A helical minibinder against a bacterial morphogenetic protein

The starting design is a 70-residue minibinder that lays two helices across its target, a bacterial morphogenetic protein, covering a stretch of loops and the helical surface beside them.

Target sequence: MKERPILFGPAMVRAILNGRKTQTRRIVKPPFELHANGYLTRPGKTERLQPYPCPYGQVGERLWIRERFRLWEPDNCICAGPFCGCPSPGTPIYFADTGDDEGAFQWKPSIHMNKEFSRLTLELTGIRIQYLQDISTKDAISEGLEPTLVGVYDNRWKNGGYGPRQIYADPRWAFKWLWNGINQKRGYEWESNPLVWVVDFKVMEMEG

Starting design: MKKTDKELEEEIMKKTQIILGLYEELEAILASEDPGSKENKKKIKEIKEKIKILIKEVSADMDELLKQNR

On the binder's first helix, Glu9 and Ile12 rest against target Trp173, while Thr16, Ile19 and Leu20 gather around target Ile167. Further along, Tyr23 lies across the target's loops and Glu27 pairs with target Arg165. The second helix runs back over target Val150, Val152 and Ala169, then sets Met62 against target Asp170, Arg172 and Trp173. Near the binder's end, Asp63 and Arg70 form salt bridges with target Arg172 and Asp134, respectively. All the structures here, and the direction of every change in binding, come from computation and have not been checked by experiment.

The first design carries the swap Ser59Asn, and predicted binding is about the same. On the binder's second helix, the serine hydrogen-bonds to target Asp170 and has a backbone hydrogen bond with target Arg172. Asparagine only grazes those two and neighbouring Ala169, which suggests that the bonds add little overall. The starting design remains the current lead.

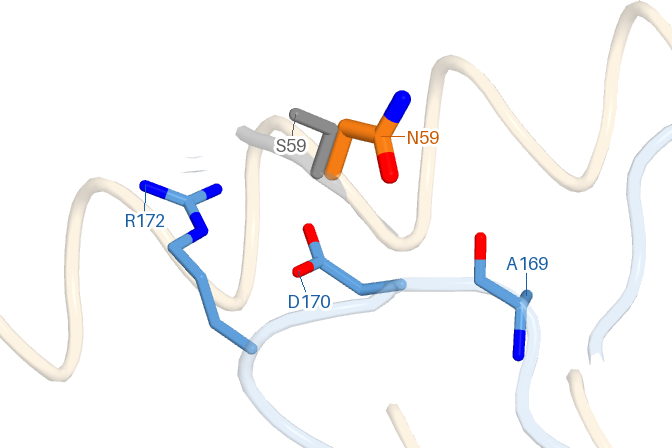
Ser59Asn beside target Ala169, Asp170 and Arg172, with the old side chain in gray, the new one in orange and the target's residues in blue. The close-ups each come from a single predicted structure, whose polar contacts are dashed; a bond that most other predictions lack is treated as absent in the text.

With Asp63Tyr, a turn further along that helix, predicted affinity falls sharply. The aspartate makes a salt bridge with target Arg172, whereas the tyrosine design cannot be placed on the target with any certainty. Either the lost charge or the added ring could be responsible, and this swap alone cannot separate them. Asp63 stays.

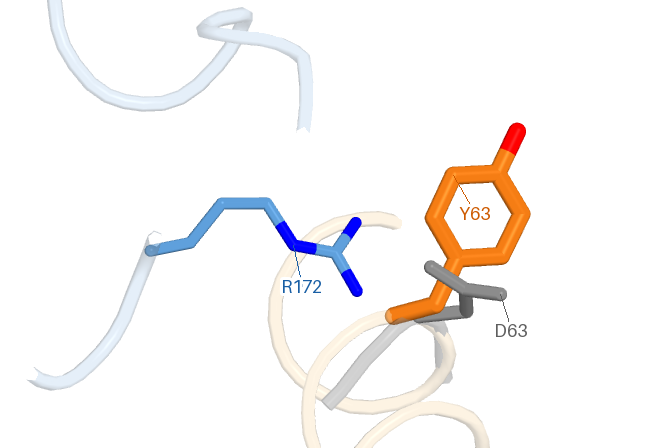
Asp63Tyr near target Arg172, with the variant laid onto the earlier design's pose.

Lys14Arg, on the first helix, leaves predicted affinity essentially where it was. Neither side chain keeps up a contact with the target, and both are positively charged, so the interface has little to respond to. The swap is not kept.

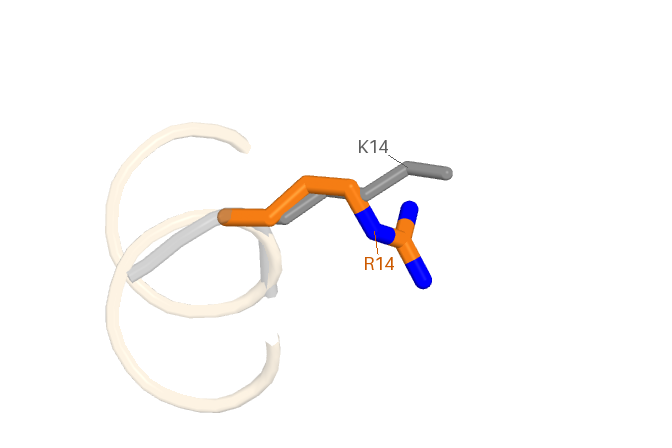
Lys14Arg, with no target residue close enough to be drawn.

The design with Tyr23Leu is expected to be a stronger binder. The tyrosine reaches from the first helix to target Thr148, Val150, Val152 and Arg165, while leucine only brushes the last three and Ile167. Lighter contact does not in itself explain a gain. Possibly the ring is an awkward fit against these loops, or leucine, a good helix former, steadies the binder while keeping the spot hydrophobic. This design becomes the current lead.

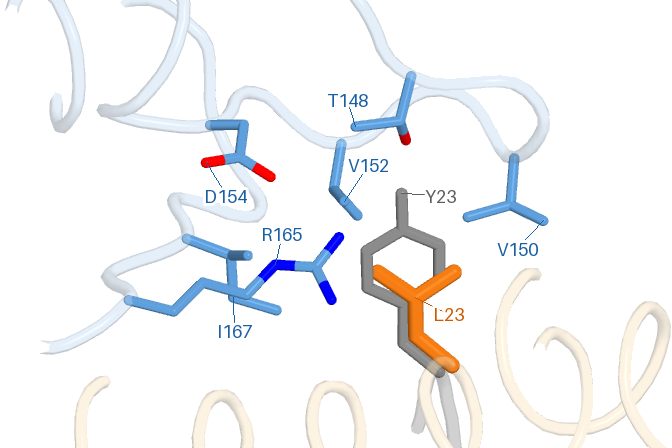
Tyr23Leu among target Thr148, Val150, Val152, Arg165 and Ile167.

Arg70Phe changes the binder's terminal residue, and the predicted effect is negative. In the current lead, this arginine sits beyond the second helix and only just reaches target Asp134. Phenylalanine makes similarly faint contact with target Asp134 and Asn193. Even a loosely placed positive charge may be useful near an aspartate, and the ring finds no hydrophobic seat in exchange. The arginine is retained.

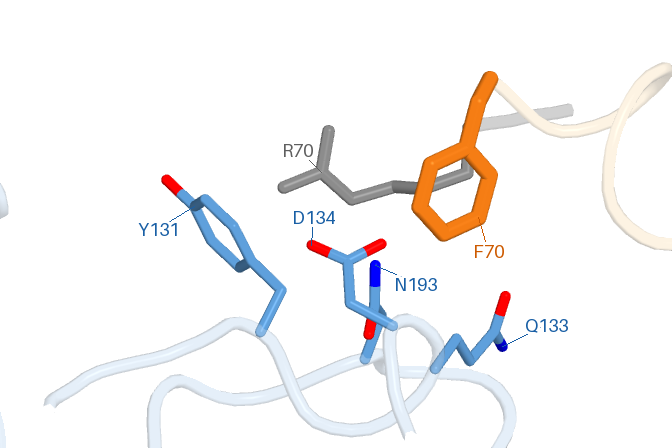
Arg70Phe with target Tyr131, Gln133, Asp134 and Asn193.

Predicted binding is much weaker with Thr16Met, in the middle of the first helix. Threonine leans on target Ile167, and methionine extends that contact to Tyr168 and Ala169. Elsewhere, binder Leu23 settles against target Arg165, but binder Glu9 comes away from target Trp173. The longer side chain may be wedging against the loop and shifting the helix, so that touching more of the target gives a poorer fit. The swap is dropped.

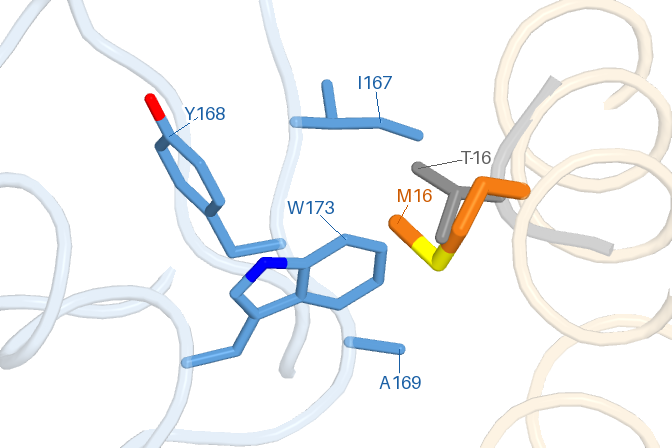
Thr16Met next to target Ile167, Tyr168, Ala169 and Trp173.

On the second helix, Met62Tyr lowers predicted affinity. Methionine fits against target Asp170, Arg172 and Trp173, and tyrosine keeps Asp170 and Trp173 but lets go of Arg172. Binder Ser59 recovers its hydrogen bond to target Asp170, while binder Glu9 loses contact with the tryptophan. A rigid ring probably follows this surface less well than a flexible chain does. The current lead is unchanged.

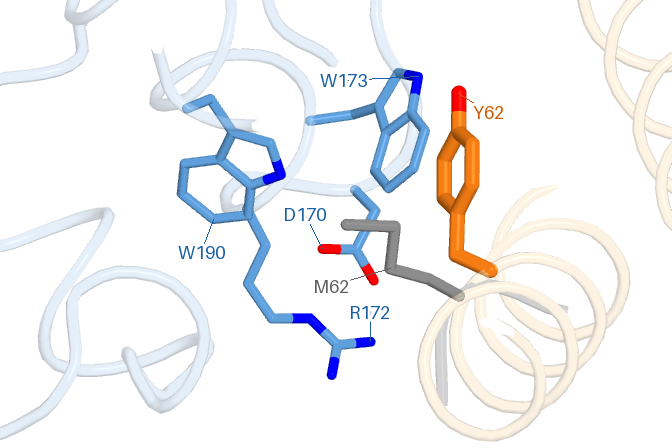
Met62Tyr with target Asp170, Arg172, Trp173 and Trp190.

Ile12Glu gives a design that is expected to be a far weaker binder. Both side chains reach from the first helix to target Trp173, so the contacts alone do not account for the difference. The likely cause is chemical: isoleucine covers the indole ring with hydrocarbon, whereas glutamate brings a charge that is costly to take out of water. The glutamate is not carried forward.

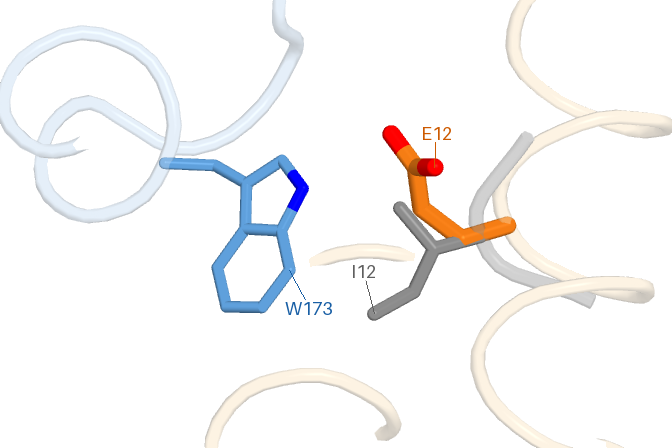
Ile12Glu against target Trp173.

The charge reversal Glu27Lys has a strongly negative predicted effect. Glutamate ties this end of the first helix to target Arg165 through a salt bridge, and lysine, which that arginine should repel, finds no lasting partner. Binder Thr16 and Ile19 also lose their hold on target Ile167, although binder Met13 picks up target Trp173. The charge pair seems to help position a good length of the helix, and Glu27 stays.

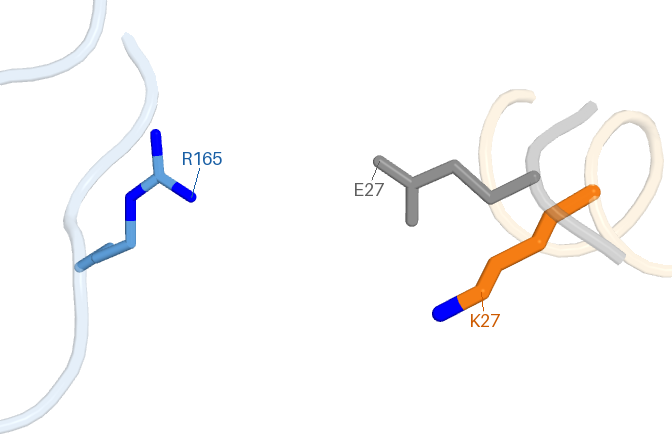
Glu27Lys and target Arg165.

Back at the binder's tail, Arg70Tyr weakens predicted binding. The arginine's glancing contact with target Asp134 disappears, and tyrosine settles nowhere on the target despite its hydroxyl. Two aromatic residues have now fared poorly here, which points to the positive charge as the useful feature. The current lead keeps its arginine.

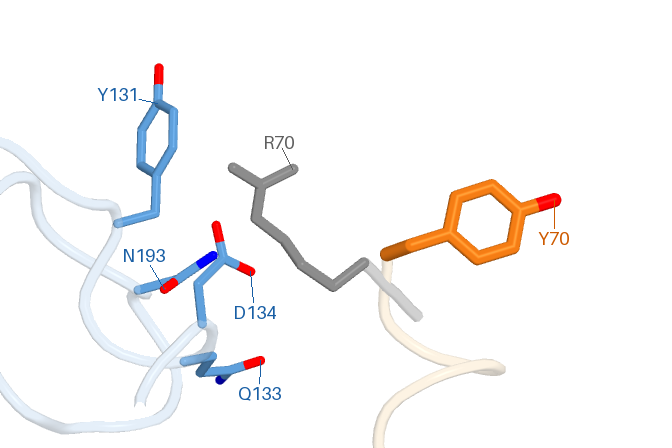
Arg70Tyr near target Tyr131, Gln133, Asp134 and Asn193.

With Ile55Lys, on the second helix, the predicted effect is neutral. Lysine preserves the isoleucine's contact with target Val152 and adds hydrogen bonds to the backbone of target Val150 and Gly151, as its hydrocarbon stem and amino tip allow. Binder Leu26 also meets target Leu149, and binder Ser59 gains hydrogen bonds with target Asp170 and Arg172. The cost of partly burying a charge may cancel these additions, and the swap is not adopted.

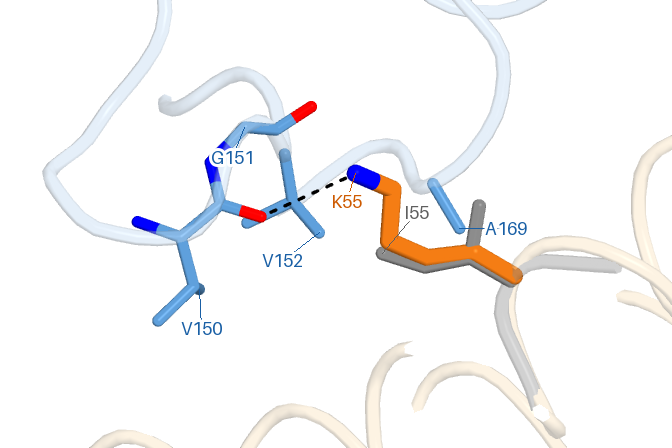
Ile55Lys beside target Val150, Gly151, Val152 and Ala169.

Predicted affinity falls steeply with Met62Arg. Where methionine nestles against target Asp170, Arg172 and Trp173, the arginine design yields no reliable bound arrangement, so there are no new contacts to read. A positive charge pressed up to target Arg172 is a plausible problem. Taken with the tyrosine result, this suggests a site suited to a side chain that is both flexible and nonpolar. Met62 remains.

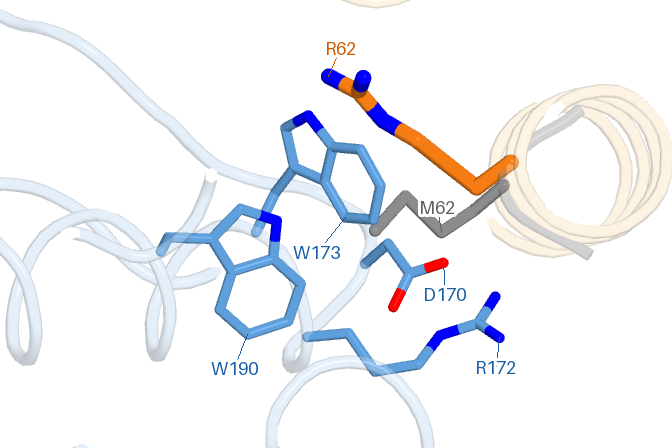
Met62Arg with target Asp170, Arg172, Trp173 and Trp190.

The next design carries Ile12Met, and predicted binding is stronger. Methionine lies on target Trp173 just as isoleucine does, but binder Met13, Thr16 and Val58 now close around that ring too, while Glu9 moves off it. An unbranched, pliable side chain may let both helices settle more snugly on the tryptophan, without the penalty of glutamate's charge. This design, with Tyr23Leu and Ile12Met, is now the current lead.

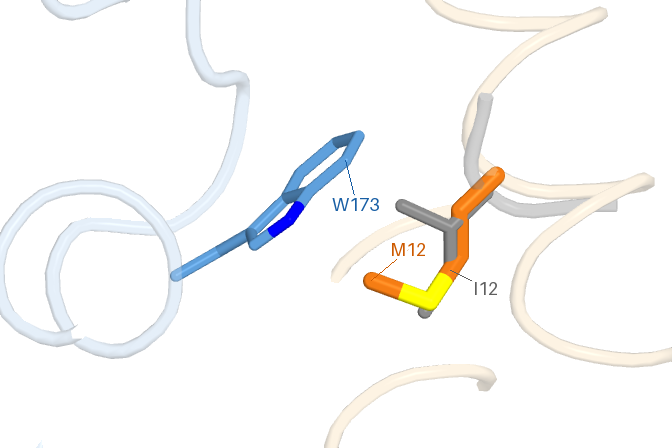
Ile12Met against target Trp173.

Ser59Asn comes up again on this new background, and predicted affinity hardly moves. The serine's hydrogen bond to target Asp170 gives way to light contact with Ala169, Asp170 and Arg172, and binder Leu23 gains contact with target Thr148 and Leu149. The hydrogen bond once more looks dispensable, though asparagine offers no advantage and serine stays.

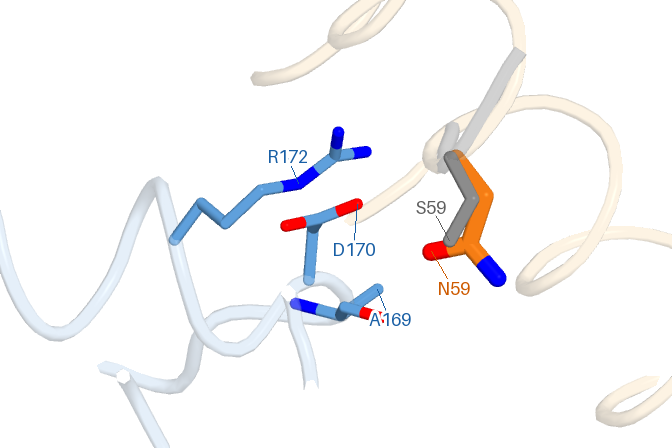
Ser59Asn near target Ala169, Asp170 and Arg172.

With Thr16Asp, predicted affinity rises. Threonine in the current lead touches target Ile167 and Trp173. Aspartate lies against Ile167 and Tyr168 and forms hydrogen bonds to the backbone of Ala169 and to Trp173. Around it, binder Glu9, Met13 and Ile19 gain contact with target Trp173, Trp177 and Val152, respectively, while binder Val58 leaves Trp173. A backbone amide and an indole nitrogen are both hydrogen-bond donors, so a short acceptor plausibly suits this spot in a way that the long, nonpolar methionine does not. Thr16Asp joins the two earlier swaps in the current lead.

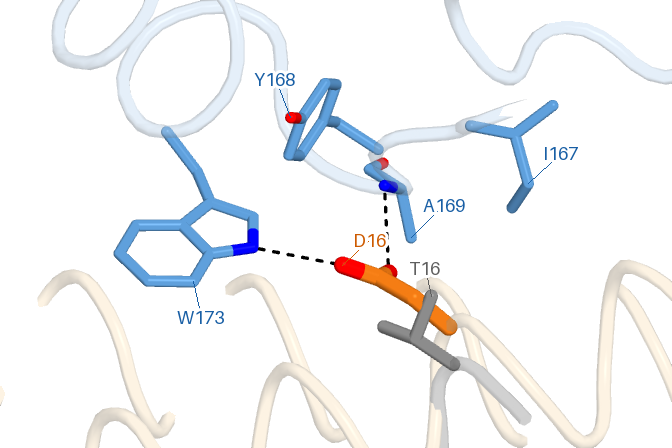
Thr16Asp among target Ile167, Tyr168, Ala169 and Trp173.

Lys43Arg makes no appreciable difference to predicted binding. The position is on the second helix, and neither residue has a stable contact with the target. As with Lys14Arg, one positive side chain replaces another outside the interface, and the current lead stands.

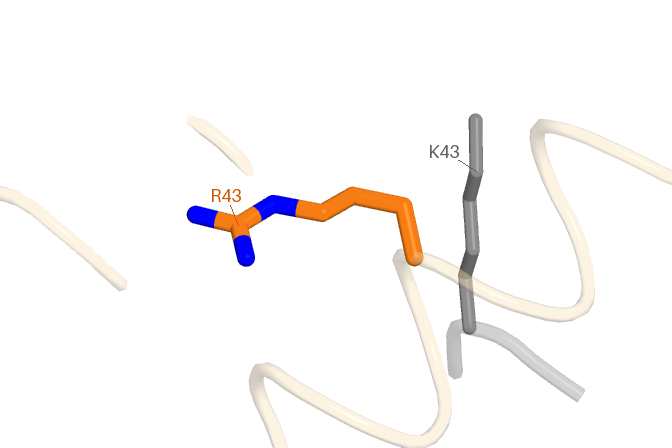
Lys43Arg, with no target residue near enough to show.

The Leu30His design is expected to bind about as well as the current lead. Leucine, toward the end of the first helix, only skims target Leu149, and histidine has no consistent contact. Binder Leu23 loses target Thr148 and Leu149, and binder Leu26 also parts from Leu149, so this edge of the interface appears to contribute little. The swap is left behind.

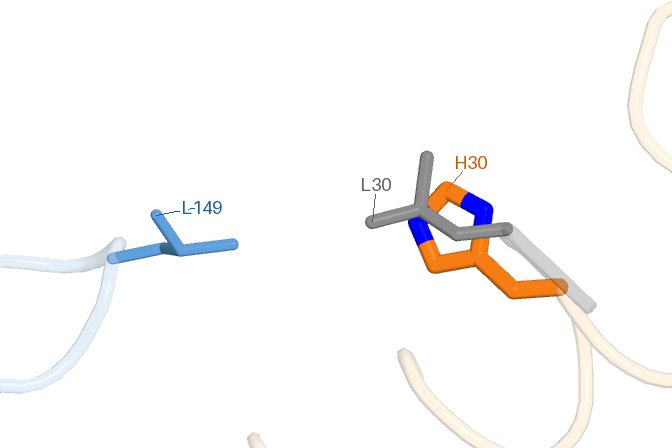
Leu30His near target Leu149.

Asp63Leu leaves predicted binding roughly level. The salt bridge to target Arg172 shrinks to a passing contact, and binder Leu66 comes off target Gln133. The bridge therefore looks expendable, at least on this background, and the large loss with Asp63Tyr more likely reflects the bulky ring than the missing charge. The current lead keeps its aspartate.

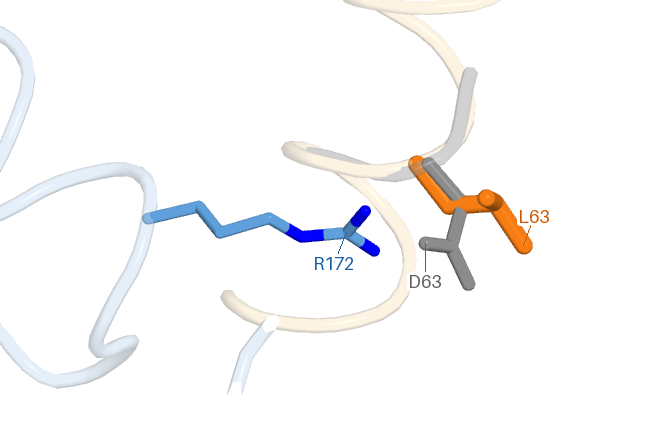
Asp63Leu beside target Arg172.

The best design overall combines Ile12Met, Thr16Asp and Tyr23Leu, all on the first helix. It is expected to be a far stronger binder than the starting design, and its interface is modelled with confidence.

Final design: MKKTDKELEEEMMKKDQIILGLLEELEAILASEDPGSKENKKKIKEIKEKIKILIKEVSADMDELLKQNR

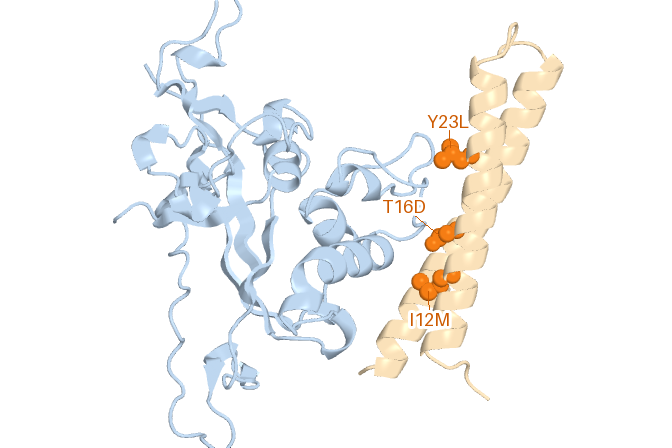
The whole final complex, with the target in pale blue, the binder in pale orange and the side chains that differ from the start as orange spheres.

The predictions favor a binder built around target Trp173 and the loop from Ile167 to Asp170. Binder positions 12 and 62 do best with methionine, flexible and nonpolar, against the tryptophan. Position 16 does best with a short aspartate that can hydrogen-bond to both that ring and the target's Ala169 backbone. Further along, the predictions prefer leucine to tyrosine at binder position 23, an acid at 27 facing target Arg165, and arginine at 70 near target Asp134. Binder Ile19, Leu20, Ile51, Val58 and Leu66 supply further hydrophobic contact in the model, though none is varied here.

Binder positions 14, 30, 43, 55 and 59 tolerate the swaps tried without predicted gain, as does 63 with leucine, so an extra hydrogen bond or salt bridge is not automatically worth having. What the predictions disfavor is a charge in place of the hydrophobic residue at 12 or 62, a long nonpolar chain at 16, a positive charge at 27, and aromatic rings at 62, 63 or 70.